# Editing a minibinder against a death domain-containing protein

The target is a death domain-containing protein from Amphimedon queenslandica.

Target sequence: MATSPSSFIYVCNKEISEKDFYAVYDRIKPLAAGWKQIAISWHLELDTINRIEADCHGDTIACLQKVIEYWLKKNYDYESYGIPCWRRVCVAVKEGGGDPALADEIACEHPLPATVGVYNEGMSPGLS

Starting binder: QSLEEEVKILLAQMPEKERLEGLRDVKKDPGSEKSEKFMRKVAANFFSEYAKEVMEIIKKIAQ

The predicted pose of the binder on its target:
């Protein structure tokens, strides 16, 4: 049981950036109809979401692309909600996009690296 | 795995300085802006429906 009903804690948490735009878009573009729920899951500000909607005139693909761009630029309160990473992509795909199968696929593609994290019980994480 | 175990695993994944400072802040004053930001950052790794419970777990761990 690699997945948890509450989180994707074994998915890579290293920061991604604008250089990863096409990688993120290629994986989540089937979910464009849910772009607003993805933006909410990534904690974009409400006024940013409203501006994207107005500017894109209901073109859900264009909206999703803007959501990814704003998120990867850290144009949201990332100090409170975390940096962009593939773990957060998986959360948004399941929670916002409603596609747990796609989220699990992405999770398998982006595992937590062996050098990340140490368990508190005196054990080092193994190589993964 | 329980939600509490997952929170502990996620905290262990953080850089040690960030984790220890955040837990210290939560222990001192869990209602402070610093503490709430730390708890929200941790909770953001979970689905939104668990956010409140994750924050309570962090307060418990910080004691």
């Amino acid at each position: 049981m690699a997945t948890s009903p509450s989180s994707f804690i074994y998915v890579c948490n290293k920061e991604i950036s604008e250089k990863d735009f096409y990688a993120v878009y290629d994986r989540i573009k089937p979910l464009a109809a849910g772009w607003k729920q993805i933006a909410i899951s990534w904690h974009l500000e409400l006024d940013t979401i409203n501006r994207i909607e107005a500017d894109c005139h209901g073109d859900t693909i264009a909206c999703l692309q803007k959501v990814i761009e704003y998120w990867l630029k850290k144009n949201y309160d990332y100090e409170s909600y975390g940096i962009p990473c593939w773990r957060r992509v998986c959360v948004a795909v399941k929670e916002g996009g409603g596609d747990p199968a796609l989220a699990d696929e992405i999770a398998c593609e982006h595992p937590l690296p062996a050098t990340v994290g140490v368990y508190n019980e005196g054990m080092s994480p193994g190589l993964s | 795995q329980s939600l509490e175990e997952e929170v502990k695993i996620l905290l262990a994944q953080m850089p040690e300085k960030e984790r220890l400072e955040g837990l210290r802040d939560v222990k001192k004053d869990p209602g402070s802006e610093k503490s709430e930001k730390f708890m929200r950052k941790v909770a953001a790794n979970f689905f939104s429906e668990y956010a409140k419970e994750v924050m309570e777990i962090i307060k418990k761990i910080a004691q």

All structures and binding changes described here are computational predictions, not laboratory observations.

## L3M and K41M

Does the L3M, K41M mutant hold on to the target more tightly?

Prediction: Seemingly not; its modelled grip stays similar.

In the binder's first helix, Leu3 only grazes target Ser6, whereas Met3 rests against target Pro5. In the third helix, Met41 gives up Lys41's contact with target Gly82 but keeps the hydrogen bond to target Ser80, which joins the two backbones and so needs no particular side chain. Neither edit is kept.

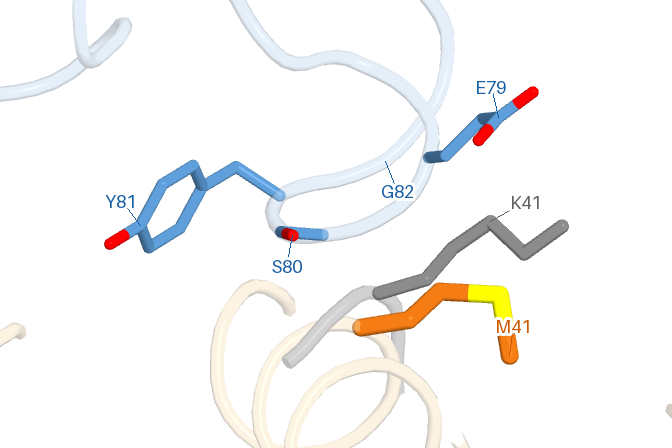
K41M beside target Ser80 and Gly82, with the old side chain gray, the new one orange and target residues blue. The close-ups each come from a single predicted structure, whose polar contacts are dashed; the text goes by what most predictions agree on, which may be fewer bonds.

## E6I and I9S

Does the E6I, I9S mutant outperform the running best in binding the target?

Prediction: No, it is expected to underperform badly.

On the binder's first helix, Glu6 hydrogen-bonds to target Ser4, Ser6 and Ser7. Isoleucine cannot, and retains only the contact with target Ile9. The binder's own Ile9 lies against target Ile9 and Tyr10, nonpolar packing that serine almost entirely loses. Either edit could be responsible, and both are dropped.

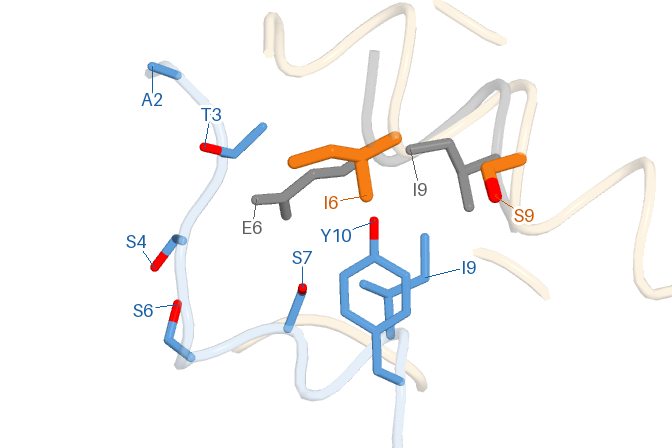
E6I and I9S near target Ser4, Ser6, Ser7, Ile9 and Tyr10.

## K41D

Does K41D reduce how well the binder holds on to the target?

Prediction: Yes, the computed hold is greatly reduced.

Binder Lys41 meets target Ser80 and Gly82, but the mutant cannot be placed reliably, so its contacts are unknown. Since uncharged methionine is tolerated, the trouble may be aspartate's negative charge near target Glu79, or its poor fit in a helix. Lys41 stays.

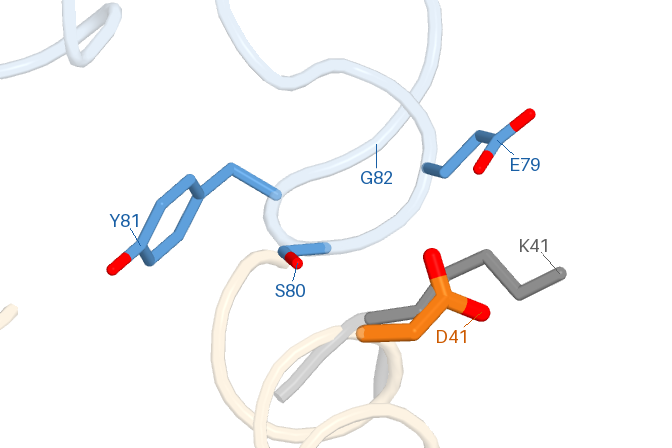
K41D with target Glu79, Ser80, Tyr81 and Gly82.

## D29N and Y50R

Does the D29N, Y50R mutant show enhanced affinity over the running best?

Prediction: Yes, predicted affinity is enhanced.

Binder position 29 sits in a loop and makes no lasting target contact with either side chain. In the fourth helix, Tyr50 leans on target Ser6, while Arg50 merely brushes target Pro5. Binder Phe46 also gains a contact with target Ile9. These small shifts do not clearly explain the gain, and neither edit can be credited alone. Both enter the running best.

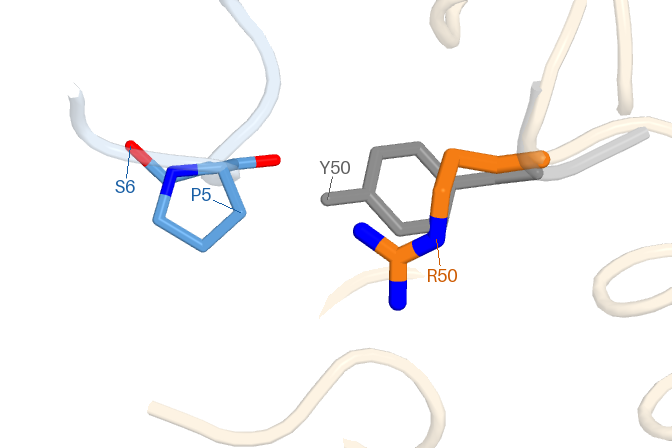
Y50R next to target Pro5 and Ser6.

## K41R

Is K41R something I'd regret ordering, binding-wise?

Prediction: Not really; modelled binding is about unchanged.

Binder Arg41 preserves lysine's positive charge, backbone bond to target Ser80 and contact with target Gly82. It adds a hydrogen bond to the backbone of target Glu79, with no evident benefit, perhaps because water serves that backbone equally well. The running best retains Lys41.

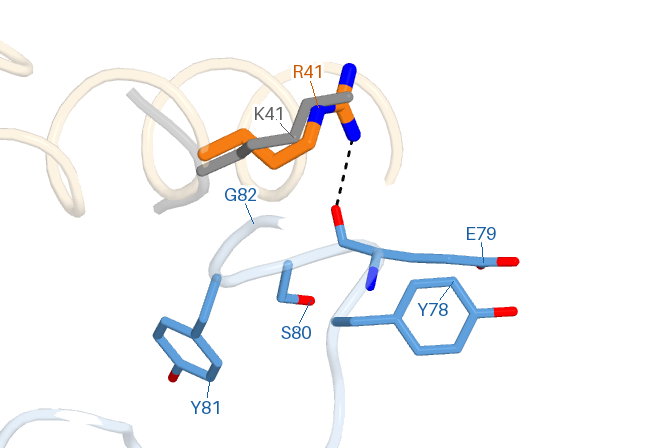
K41R alongside target Glu79, Ser80 and Gly82.

## F47E

Does the F47E mutant grip the target more tightly?

Prediction: Seemingly yes, by the computed result.

In the loop between the binder's third and fourth helices, Phe47 touches target Phe8, Val91, Lys94 and Glu95. Glu47 lets go of the first two, stays against Lys94 and Glu95, and forms a salt bridge with Lys94. Elsewhere, binder Arg40 loses its hydrogen bond to target Ser80. A slimmer side chain may suit this charged stretch of target helix better than an aromatic ring does. F47E is carried forward.

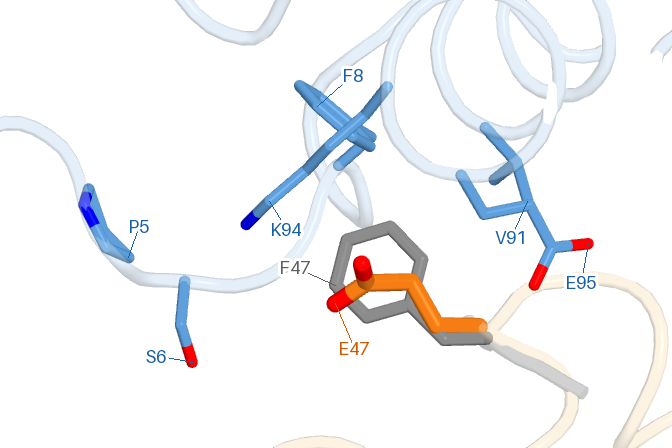
F47E among target Phe8, Val91, Lys94 and Glu95.

## E47L

Is it fair to say that the E47L mutant outperforms the running best?

Prediction: No, expected binding is on par.

Binder Leu47 loses the salt bridge and the contact with target Glu95, but still lies against target Lys94. Lysine has a long hydrocarbon stem, so nonpolar packing may make up for the missing charge pair. Glu47 remains.

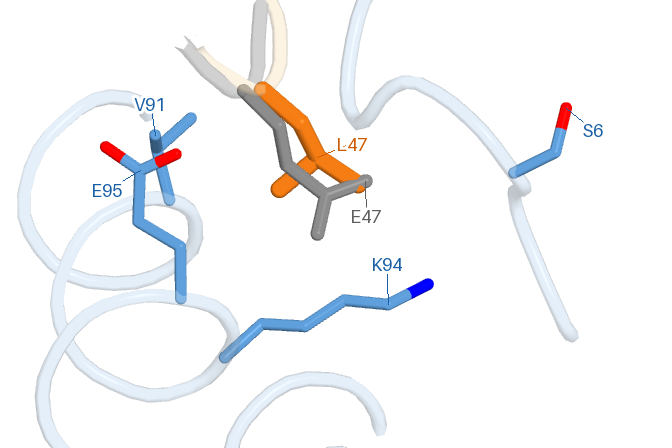
E47L near target Val91, Lys94 and Glu95.

## Q13S

If I may ask, does Q13S weaken the binder's hold?

Prediction: Yes, the modelled hold is much weaker.

From the binder's first helix, Gln13 hydrogen-bonds to target Arg87 and the backbone of target Ile9, and rests on target Leu112. Ser13 only skims target Asn13 and Arg87. Serine is polar too, but is probably too short to span these partners as glutamine's amide does. The edit is discarded.

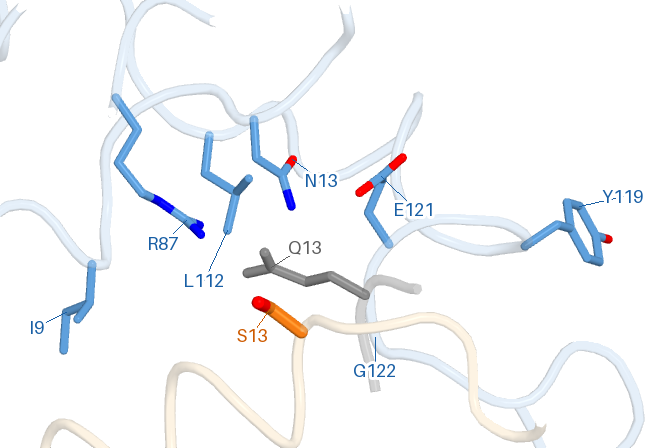
Q13S with target Ile9, Asn13, Arg87 and Leu112.

## A44S

Does the A44S mutant show higher affinity than the running best?

Prediction: No, computed affinity is comparable.

Ala44, in the binder's third helix, sits against target Tyr81. Ser44 keeps that contact and adds a hydrogen bond to the tyrosine's backbone, while binder Lys41 parts from target Gly82. Serine appears small enough to fit, though its new bond may only repay the cost of shedding water. Ala44 stays.

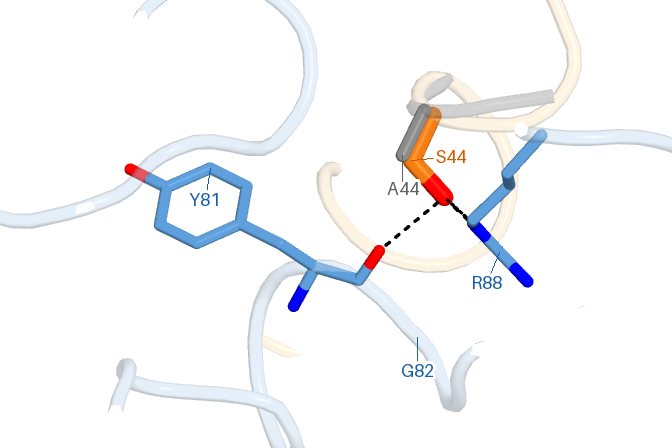
A44S beside target Tyr81, Gly82 and Arg88.

## N45Y

Would I regret ordering N45Y, as far as binding goes?

Prediction: Probably; predicted binding gets far worse.

Asn45, in the binder's third helix, both touches and hydrogen-bonds to target Arg87. Tyr45 spreads across target Cys85, Arg87 and Arg88 without that bond, and the binder shifts on the target. Although binder Arg40 regains its bond to target Ser80, broader contact seems a poor substitute for a well-placed amide. Asn45 is retained.

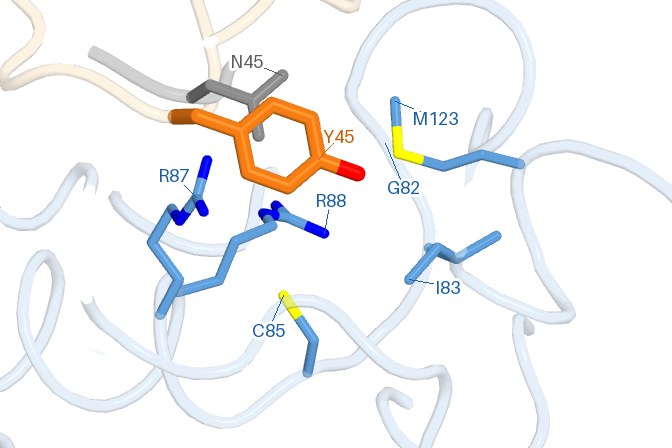
N45Y near target Cys85, Arg87 and Arg88.

## E47A

Does the E47A mutant cling to the target more tightly?

Prediction: Seemingly not; its modelled grip loosens sharply.

Binder Ala47 has neither glutamate's salt bridge nor its packing with target Lys94, and hardly reaches target Glu95. Because leucine manages without a charge, the likely problem is that alanine leaves Lys94 with no contact of either kind. The edit is not kept.

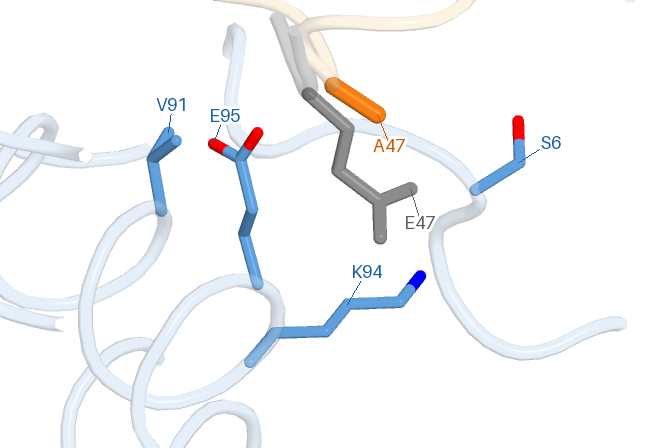
E47A with target Val91, Lys94 and Glu95.

## A44Y and S48R

Is it accurate to say that the A44Y, S48R mutant outperforms the running best?

Prediction: No, it is predicted to underperform.

Binder Tyr44 keeps alanine's contact with target Tyr81, reaches target His43 and gains a backbone hydrogen bond to target Arg88. In the binder's fourth helix, Ser48 bonds to target Glu95 through both backbone and side chain; Arg48 keeps only the backbone bond. The binder also settles differently on the target. Added bulk or the lost bond could be at fault, and both edits are set aside.

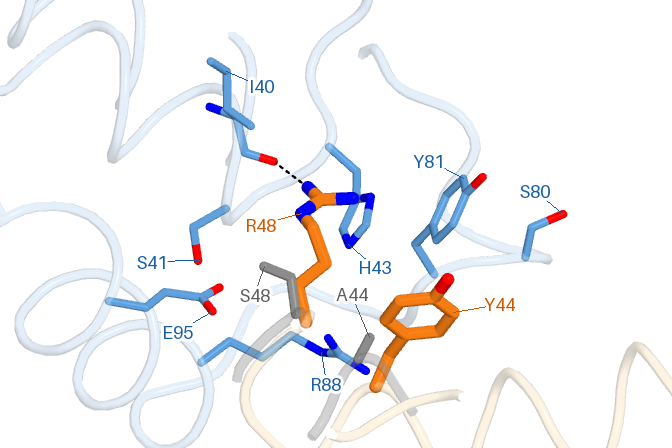
A44Y and S48R near target His43, Tyr81, Arg88 and Glu95.

## N45Y and F46V

Do N45Y and F46V together reduce the binder's hold?

Prediction: Yes, the expected hold falls steeply.

Binder Tyr45 lies on target Arg87 and Arg88, again without asparagine's hydrogen bond. In the adjoining loop, binder Phe46 covers target Ser7 and Ile9, whereas the smaller Val46 just grazes target Ser6 and Val91. N45Y is already very costly alone, so valine's share is unclear. Neither edit goes forward.

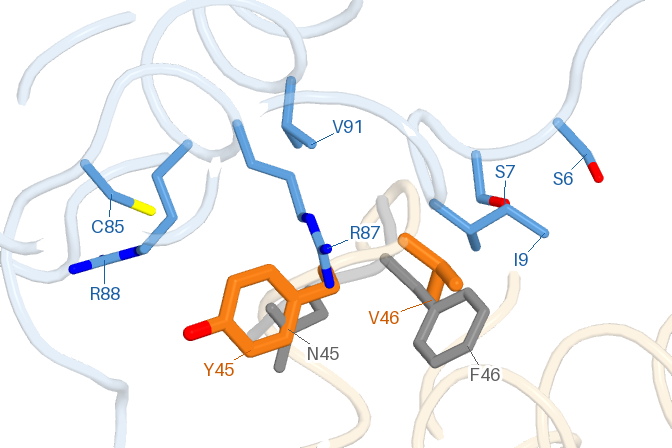
N45Y and F46V with target Ser7, Ile9, Arg87 and Arg88.

## E47D

Does the E47D mutant show enhanced affinity over the running best?

Prediction: No, computed affinity is diminished.

Binder Asp47 keeps the salt bridge with target Lys94 but, one carbon shorter than glutamate, no longer nestles against Lys94 or target Glu95. The setback is milder than with alanine, suggesting that charge helps but cannot replace reach. Glu47 stays.

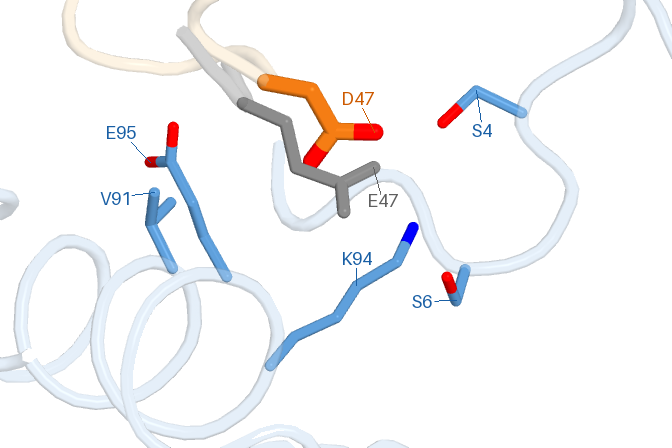
E47D beside target Lys94 and Glu95.

## A44Y

Is A44Y on its own something I'd regret ordering?

Prediction: Probably; modelled binding gets much worse.

Where binder Ala44 meets only target Tyr81, Tyr44 contacts target Trp42, His43, Tyr81, Gly82 and Arg88, and binder Lys41 loses touch with Gly82. With alanine and serine both tolerated, the extra contacts probably signal crowding. The loss exceeds that of the mutant that also carries S48R, so that edit may soften the damage. A44Y is dropped.

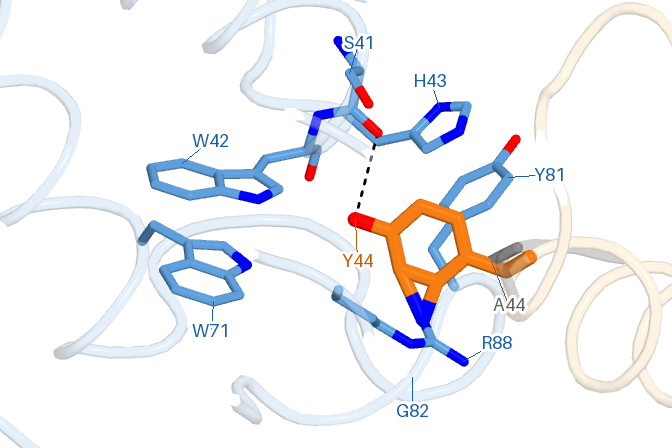
A44Y among target Trp42, His43, Tyr81, Gly82 and Arg88.

## L10V

Does the L10V mutant hold the target more tightly?

Prediction: Seemingly yes; the predicted grip firms up.

In the running best, Leu10 of the binder's first helix makes only glancing contact with target Ile9 and Arg87. Val10 sits squarely against target Ile9, suggesting that its compact, branched shape fits this nonpolar spot better. The gain comes even though binder Lys41 loses its contact with target Gly82. L10V joins the running best.

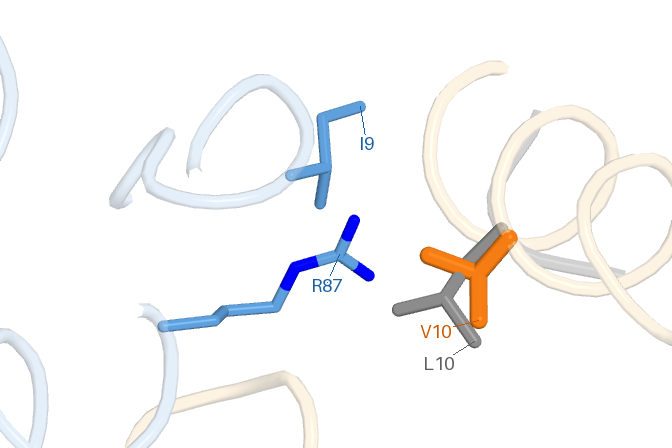
L10V next to target Ile9 and Arg87.

## E6Q

Does the E6Q mutant outperform the running best in binding?

Prediction: No, modelled performance is on par.

By now, binder Glu6 rests on target Ile9 without its original hydrogen bonds. The similarly sized Gln6 keeps that contact and adds a bond to target Ser7. Neither the charge nor the added bond appears decisive, and Glu6 remains.

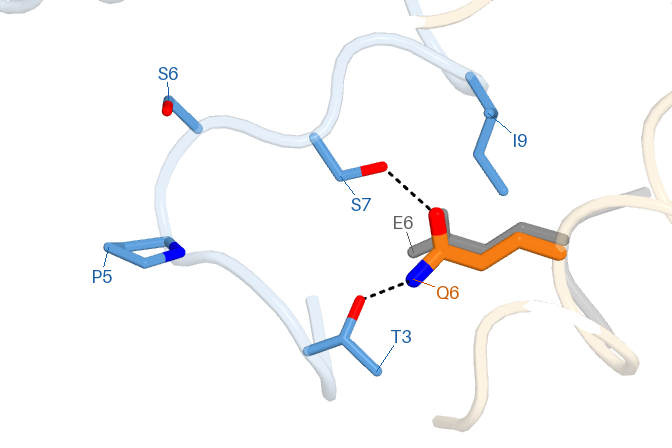
E6Q near target Ser7 and Ile9.

## The design with L10V, D29N, F47E and Y50R

The best design overall carries these four edits. It is predicted to bind far better than the starting binder, and its interface is modelled with confidence.

Final binder: QSLEEEVKIVLAQMPEKERLEGLRDVKKNPGSEKSEKFMRKVAANFESERAKEVMEIIKKIAQ

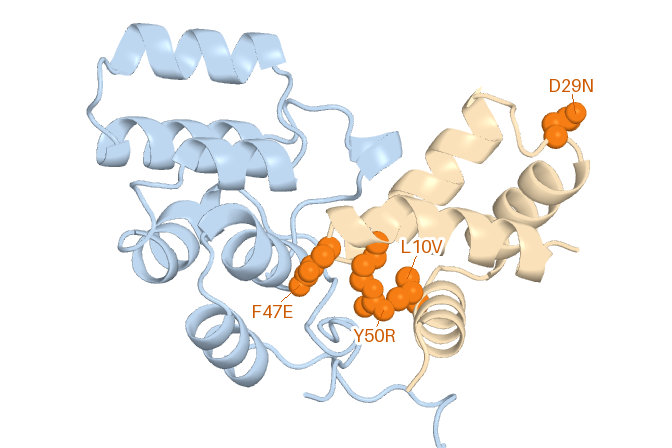
The final complex, with the target pale blue, the binder pale orange and side chains that differ from the start as orange spheres.

## What this target wants from a binder

The predictions favor close nonpolar packing around the target's loop residue Ile9. Binder Glu6, Ile9, Val10 and Phe46 all gather there, with valine preferred to leucine at position 10 and glutamine acceptable at position 6. They also favor the amides of binder Gln13 and Asn45, which both hydrogen-bond to target Arg87.

Along target Ser80 and Tyr81, the predictions favor a small residue at binder position 44, either alanine or serine. Binder position 41 bonds through its backbone and accepts the long side chains of lysine, arginine or methionine.

Opposite target Lys94, binder position 47 does best with a medium-sized side chain that reaches and packs, such as glutamate or leucine. Next to it, binder Ser48 bonds to target Glu95. Binder Arg50 bonds to the backbone of target Ser6 in the final design, though its benefit is never separated from that of Asn29.

The binder changes that the predictions disfavor are serine at 13, aspartate at 41, tyrosine at 44 or 45, alanine or aspartate at 47, and E6I combined with I9S. Added contacts alone do not promise better predicted binding; side chains sized to their sites are the safer choice.